Side-chain changes in a nanobody designed against a WGR domain-containing protein

The target was a WGR domain-containing protein from Methylothermaceae, possibly a single domain of it.

Target sequence: MDTDAWVKLRWEKESRYYEAHLHQDLWGEWIVTRVWGRRGGRLGRVLHVPCPSRADGMKLLRQIDRTRQRHGYRCVRIDGPYSVNSG

Starting nanobody, numbered sequentially along the chain: EVQLQESGGGLVQAGGSLRLSCAASGRTSSILAVGWFRQAPGKEREFVAEIDFEEDDTYYADSVKGRFTISRDNAKNTVYLQMNSLKPEDTAVYYCAAELATVDQVEYWGQGTQVTVSS

Predicted complex (target, then binder):
Amino acid sequence: MDTDAWVKLRWEKESRYYEAHLHQDLWGEWIVTRVWGRRGGRLGRVLHVPCPSRADGMKLLRQIDRTRQRHGYRCVRIDGPYSVNSG
Amino acid sequence: EVQLQESGGGLVQAGGSLRLSCAASGRTSSILAVGWFRQAPGKEREFVAEIDFEEDDTYYADSVKGRFTISRDNAKNTVYLQMNSLKPEDTAVYYCAAELATVDQVEYWGQGTQVTVSS
């Protein structure tokens, strides 16, 4: 896997969406940014979660994925290297 | 850090009701969701209900829909599970768990509270 690659996931359920971005700030620090709301709505919500490493960010992405699946979301887009490992 | 404490378990007759509480303390602003899970003797732990603070919505296992209601009281930092029309099959240890907005722990679990439904 590319150890520096950014990853963006998007899940959708009916009119709702949820996105998670594993990326870096201007100083190179890893962050998972969570964005959610309704398609066609005016206002989405954003939460930035600082991560000590890319590996920690990937663990959080996998937890987000499990939770969204439990809530009935379907993953509709994957940008970057992401292993769909349902261990 | 976040801590969770369950209460409200006990013995109840079939058809009866109980309300479980999950009180949160510590960094409660980091909590994104709170759920209830249960484990009966000899069985795997199963999902019961969850309230998601990001989506502002609730989710239920099929086996409890229409009988159980999850809710919260933000002033008390407490999530409730109202369990109505209880059946012997609902007998289990009930755990609350929180999904957290941190990477050092993505979830936190309470100690569990016993619910026993007698026929």

All structures and binding changes described here were computed, not observed in experiments.

D52L and E55L together were predicted to weaken binding relative to the starting design, the first parent. In the nanobody's CDR2, Asp52 and Glu55 had both formed salt bridges with the target's Arg68 and hydrogen bonds to its His71. Leucine can do neither, and the variant could not be placed reliably on the target. The parent was kept.

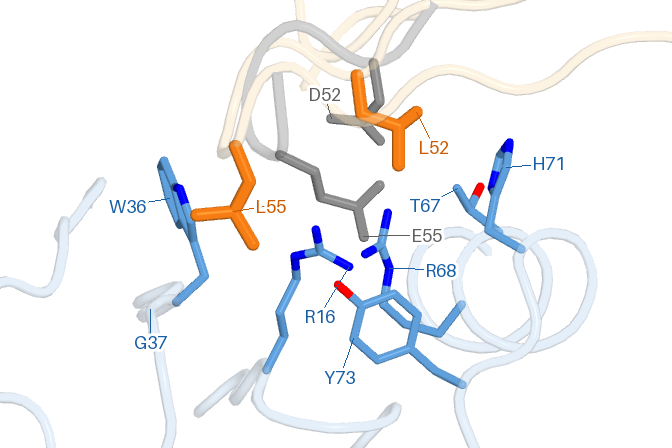
D52L and E55L near the target's Arg68, His71 and Tyr73, with old side chains gray, new ones orange and target residues blue. Dashes in these pictures mark polar contacts in a single prediction; the text counts only contacts that most of the models share.

With E50P, D52S and Y59E, binding was expected to decrease relative to the parent. In CDR2, Glu50 had paired with the target's Arg70, while Glu50, Asp52 and Tyr59 all touched its His71. No dependable complex emerged, perhaps because this end of the target helix lost both acidic partners and an aromatic cover. The changes were discarded.

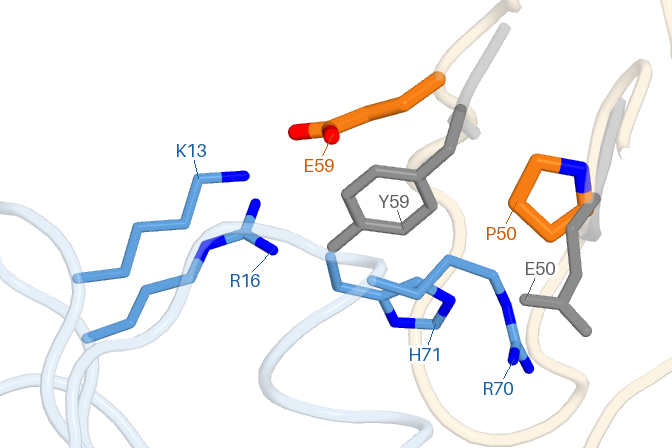
Y59E and E50P, overlaid on the parent's pose, near the target's Arg70 and His71.

E99Q and V103P, both in CDR3, would probably improve binding. Gln99 gave up the salt bridge from Glu99 to the target's Arg34, but kept the hydrogen bond to its Thr67 and also lay against its Gln63. Val103 had touched the target's Cys51, Pro52, Asp56 and Leu60, whereas Pro103 rested on Val49 and Cys51. Proline may have steadied the loop, though neither change was tested alone. This variant became the parent.

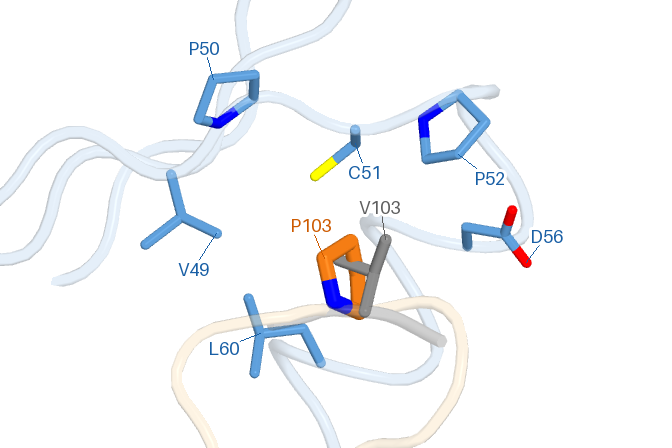
V103P beside the target's Val49, Cys51, Pro52, Asp56 and Leu60.

Q99E with T102S was predicted to make the nanobody a less potent binder than the parent. Glu99 regained its salt bridge to the target's Arg34 while still touching Gln63 and Thr67 there, and neither threonine nor serine at CDR3 position 102 engaged the target consistently. These contacts did not explain the decline. Gln99 and Thr102 stayed.

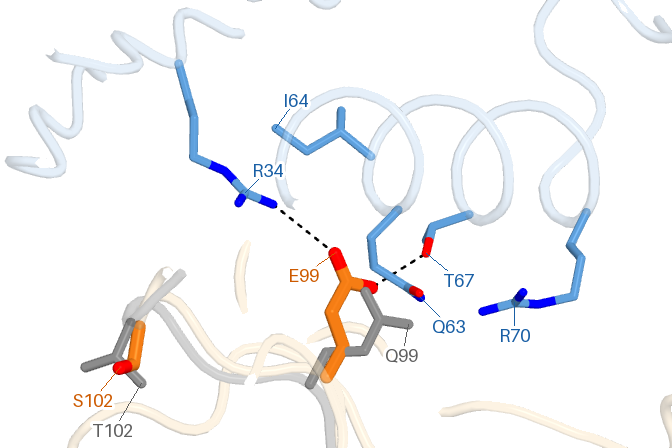
Q99E and T102S with the target's Arg34, Gln63 and Thr67.

D52E and E107Q greatly weakened predicted binding. Asp52 had been paired with the target's Arg68 and nestled against its His71, and Glu107 in CDR3 had hydrogen-bonded to the target's Gln63. The variant's position on the target was uncertain. Glutamate preserves the charge at 52 but reaches farther, so a poor fit was one possible cause and the charge lost at 107 another. Neither change was kept.

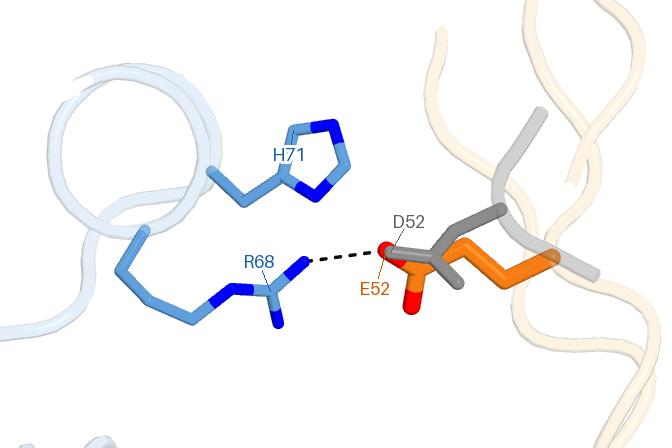
D52E beside the target's Arg68 and His71.

Once V34M, E54D and A101L were introduced, binding was expected to increase. In CDR3, Ala101 had only grazed the target's Val49, but Leu101 lay against Arg34, Val49, Leu60 and Ile64, a largely nonpolar patch between strands and helix that suits a larger aliphatic group. In CDR2, the shorter Asp54 lost the salt bridge to the target's Arg68 but retained the contacts with Tyr18, Arg34 and Trp36. CDR1 position 34 made no lasting contact before or after.

The nanobody's Leu32 also shifted from the target's Leu47 to Ile64 and Thr67. The added packing by Leu101 was a plausible source of the gain, but it was not isolated. All three changes passed into the new parent.

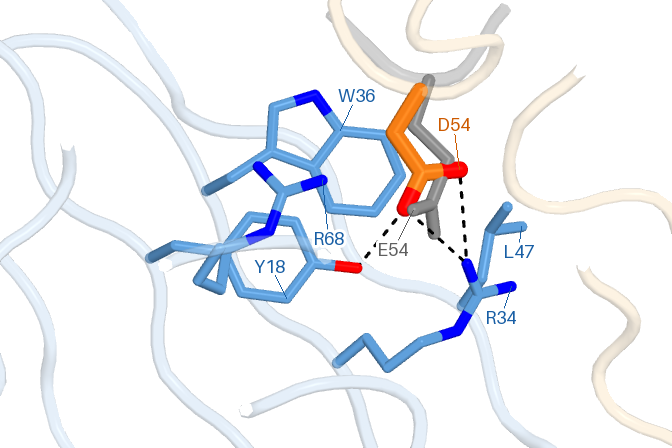
E54D with the target's Tyr18, Arg34, Trp36 and Arg68.

L32V and V106Y would probably compromise binding severely. Leu32 in CDR1 had leaned on the target's Ile64 and Thr67, and Val106 in CDR3 had met its Gln63 through packing and a backbone hydrogen bond. Valine at 32 may have fallen short of the helix, or tyrosine at 106 may have crowded it, but no trustworthy structure was obtained to tell. The parent stood.

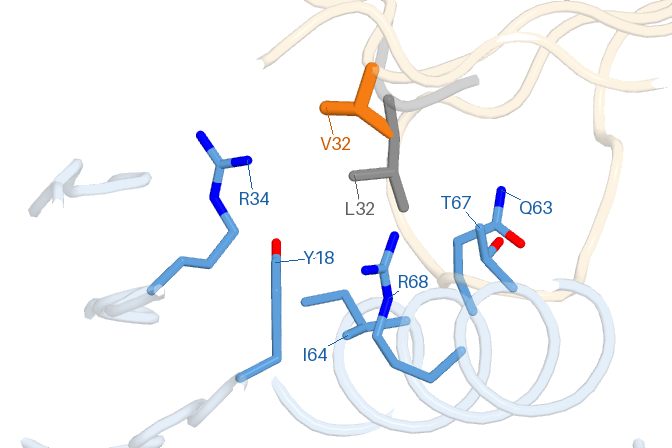
L32V, overlaid on the parent's pose, near the target's Ile64 and Thr67.

Q99R with L100K was predicted to leave the nanobody far less potent than the parent. Both CDR3 residues had hydrogen-bonded to the target's Gln63, Leu100 through a backbone contact. The variant found no well-defined placement. Adding positive charge near a helix bearing the target's Arg68 and Arg70 could have caused repulsion. Both changes were dropped.

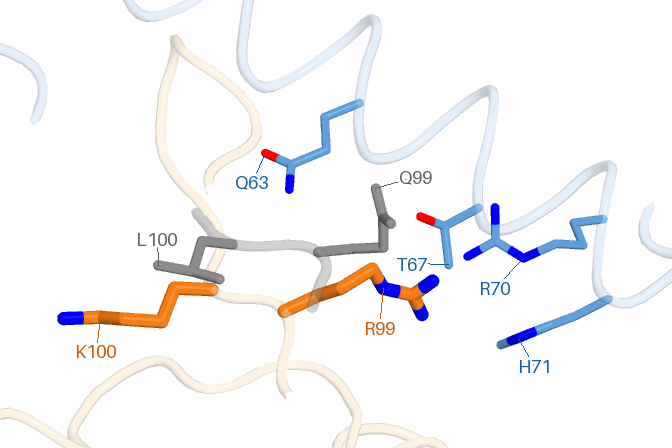
Q99R and L100K near the target's Gln63, Thr67 and Arg70.

D52G, D54N and D57Q sharply weakened modelled binding. These CDR2 aspartates had formed salt bridges with the target's Arg68, Arg34 and Arg16, respectively. Asparagine and glutamine can still hydrogen-bond but carry no charge, and glycine has no side chain. The complex was no longer predicted with confidence, consistent with a need for acidic groups here. The parent was retained.

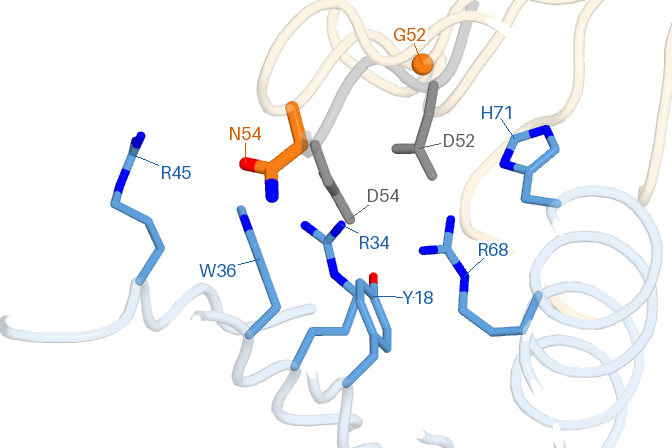
D54N and D52G, overlaid on the parent's pose, near the target's Tyr18, Arg34, Arg68 and His71.

With L101T and P103M, binding was expected to fall far below that of the parent. Leu101 had covered the patch around the target's Leu60 and Ile64, and Pro103 had sat against its Pro52 and Asp56. Smaller, polar threonine would cover that patch less well, and methionine would remove a restraint on CDR3. Either could explain why no reliable arrangement was found, and neither was adopted.

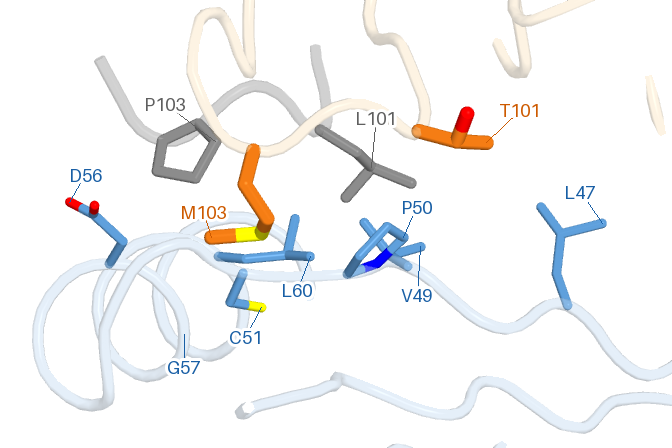
P103M and L101T with the target's Val49, Asp56 and Leu60.

D52Y and D54L would probably do serious harm to binding. They put bulky, uncharged groups where the aspartates had paired with the target's Arg68 and Arg34, and where Asp54 had hydrogen-bonded to its Tyr18. The variant had no convincing position on the target, suggesting that bulk could not replace these polar interactions. The aspartates stayed.

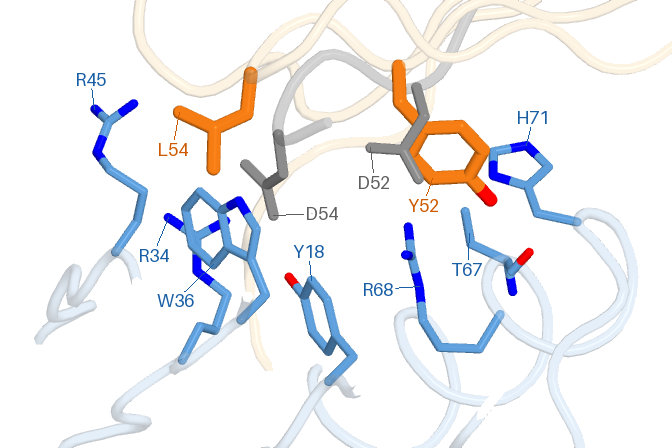
D52Y and D54L, overlaid on the parent's pose, near the target's Tyr18, Arg34, Arg68 and His71.

E55D with Q99E was predicted to make the nanobody more potent. Asp55 kept the salt bridge to the target's Arg68 and the hydrogen bond to its Tyr73, but no longer rested on that ring, and met Arg16 through a backbone hydrogen bond instead of a salt bridge. Position 99 left the target's Gln63, and as glutamate it bonded to Thr67 and paired with Arg70. Elsewhere, the nanobody's Asp57 gained a salt bridge to the target's Lys13, while framework Phe37 and Phe47 lost contact with the target's Arg70.

Q99E had earlier been part of a losing variant, in which it paired with the target's Arg34, so its value may have depended on the surrounding residues. This variant became the parent.

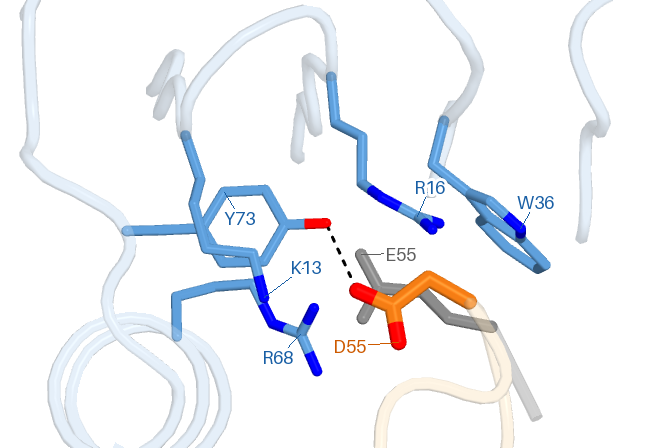
E55D with the target's Arg16, Arg68 and Tyr73.

D54E and T102P greatly weakened computed binding, and the resulting complex was uncertain. Asp54 had engaged the target's Tyr18, Arg34 and Trp36, and Thr102 by now made a backbone hydrogen bond to its Gln63. Glutamate had served at 54 in earlier parents, which cast some suspicion on proline, a residue that lacks a backbone NH and could have bent CDR3. The changes were not separated, and both were discarded.

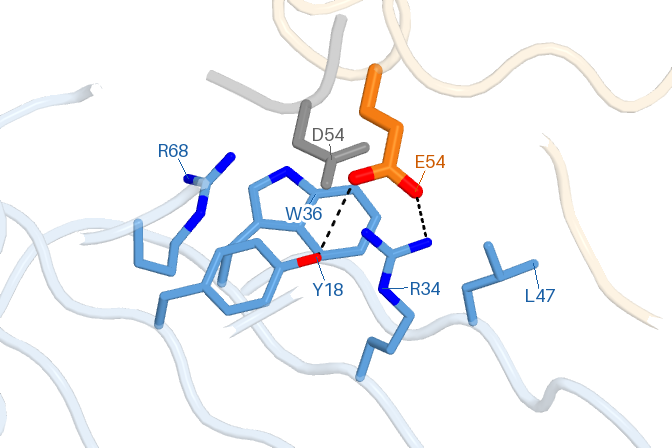
D54E with the target's Tyr18, Arg34 and Trp36.

Once L32W and D54W were introduced, binding was expected to decrease steeply. Leu32 had been touching the target's Gln63, and Asp54 had made its polar contacts with the target's strands. Tryptophan may have been too large at either site, and at 54 it removed the charge facing the target's Arg34. No credible complex was modelled, and the parent remained.

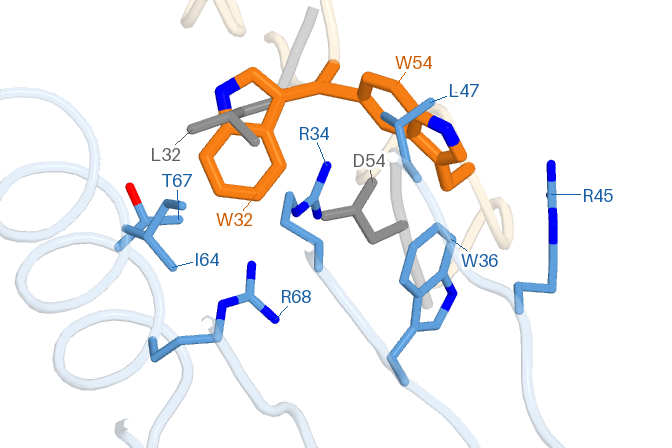
D54W and L32W near the target's Arg34, Trp36, Ile64 and Thr67.

A33V and L100I would probably improve binding. In CDR1, Ala33 had only brushed the target's Arg70 and His71, whereas Val33 settled against His71, plausibly filling a small gap. Ile100 preserved the backbone hydrogen bond to the target's Gln63. The nanobody's Val106 gained packing on that glutamine, while its Gln105 lost a hydrogen bond to the target's Arg66. The pair, whose separate effects were unknown, formed the new parent.

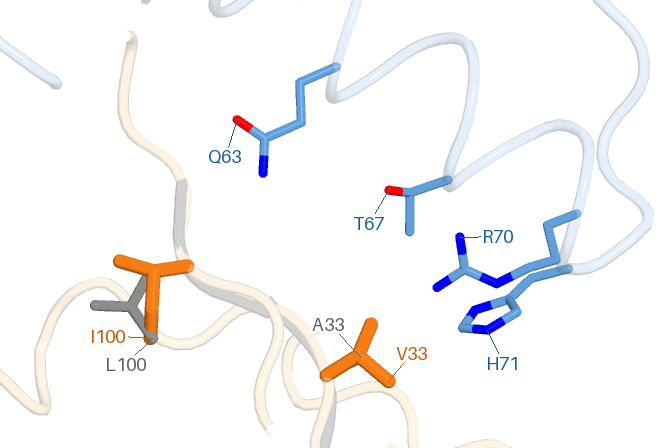
A33V and L100I with the target's Gln63, Arg70 and His71.

D52N with Y59D was predicted to render the nanobody much less potent. Asparagine kept the size of Asp52 but not the charge that had paired with the target's Arg68. Tyr59 had hydrogen-bonded to the target's Lys13 and the backbone of His71 while lying against that histidine, a span too long for aspartate. The variant could not be positioned with confidence and was set aside.

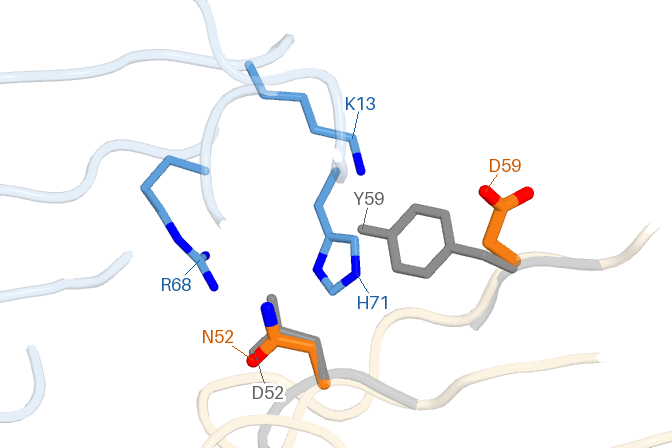
Y59D and D52N, overlaid on the parent's pose, near the target's Lys13, Arg68 and His71.

The best design carried A33V, V34M, E54D, E55D, L100I, A101L and V103P, with position 99 back at glutamate. It had a confidently modelled interface and was predicted to bind far better than the starting nanobody.

Final sequence: EVQLQESGGGLVQAGGSLRLSCAASGRTSSILVMGWFRQAPGKEREFVAEIDFDDDDTYYADSVKGRFTISRDNAKNTVYLQMNSLKPEDTAVYYCAAEILTPDQVEYWGQGTQVTVSS

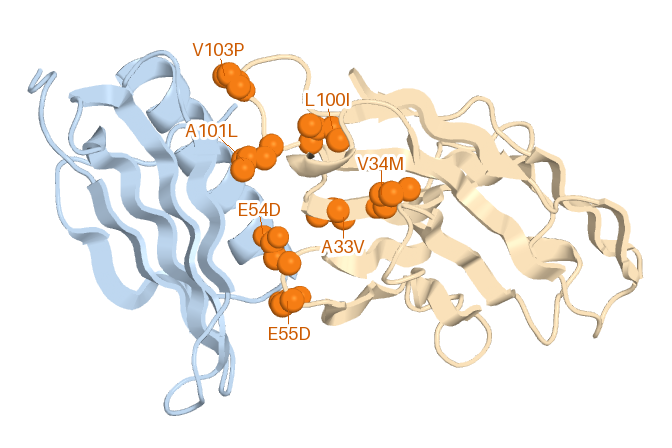
The whole final complex, with the target pale blue, the nanobody pale orange and side chains that differ from the start as orange spheres.

The predictions favored acidic side chains facing this target's basic surface: Glu50 and Glu99 for the target's Arg70, Asp52 and Asp55 for its Arg68, Asp54 for its Arg34, and Asp57 for its Lys13 and Arg16. Every variant that replaced Asp52 fared worse, even with glutamate or asparagine, although each carried another change too.

Around these charges, the predictions favored closely fitting side chains: Val33 and Tyr59 against the target's His71, Leu101 against its Leu60 and Ile64, and Pro103 by its Asp56 and Lys59. The target's Gln63 was met by packing from Val106 and backbone hydrogen bonds at Ile100 and Thr102. Within the limits of changes tested in groups, the predictions argued against neutralizing the CDR2 acids, adding positive charge at 99 and 100, shrinking Leu101, putting proline at 102, or placing large aromatic rings at 32, 52, 54 or 106.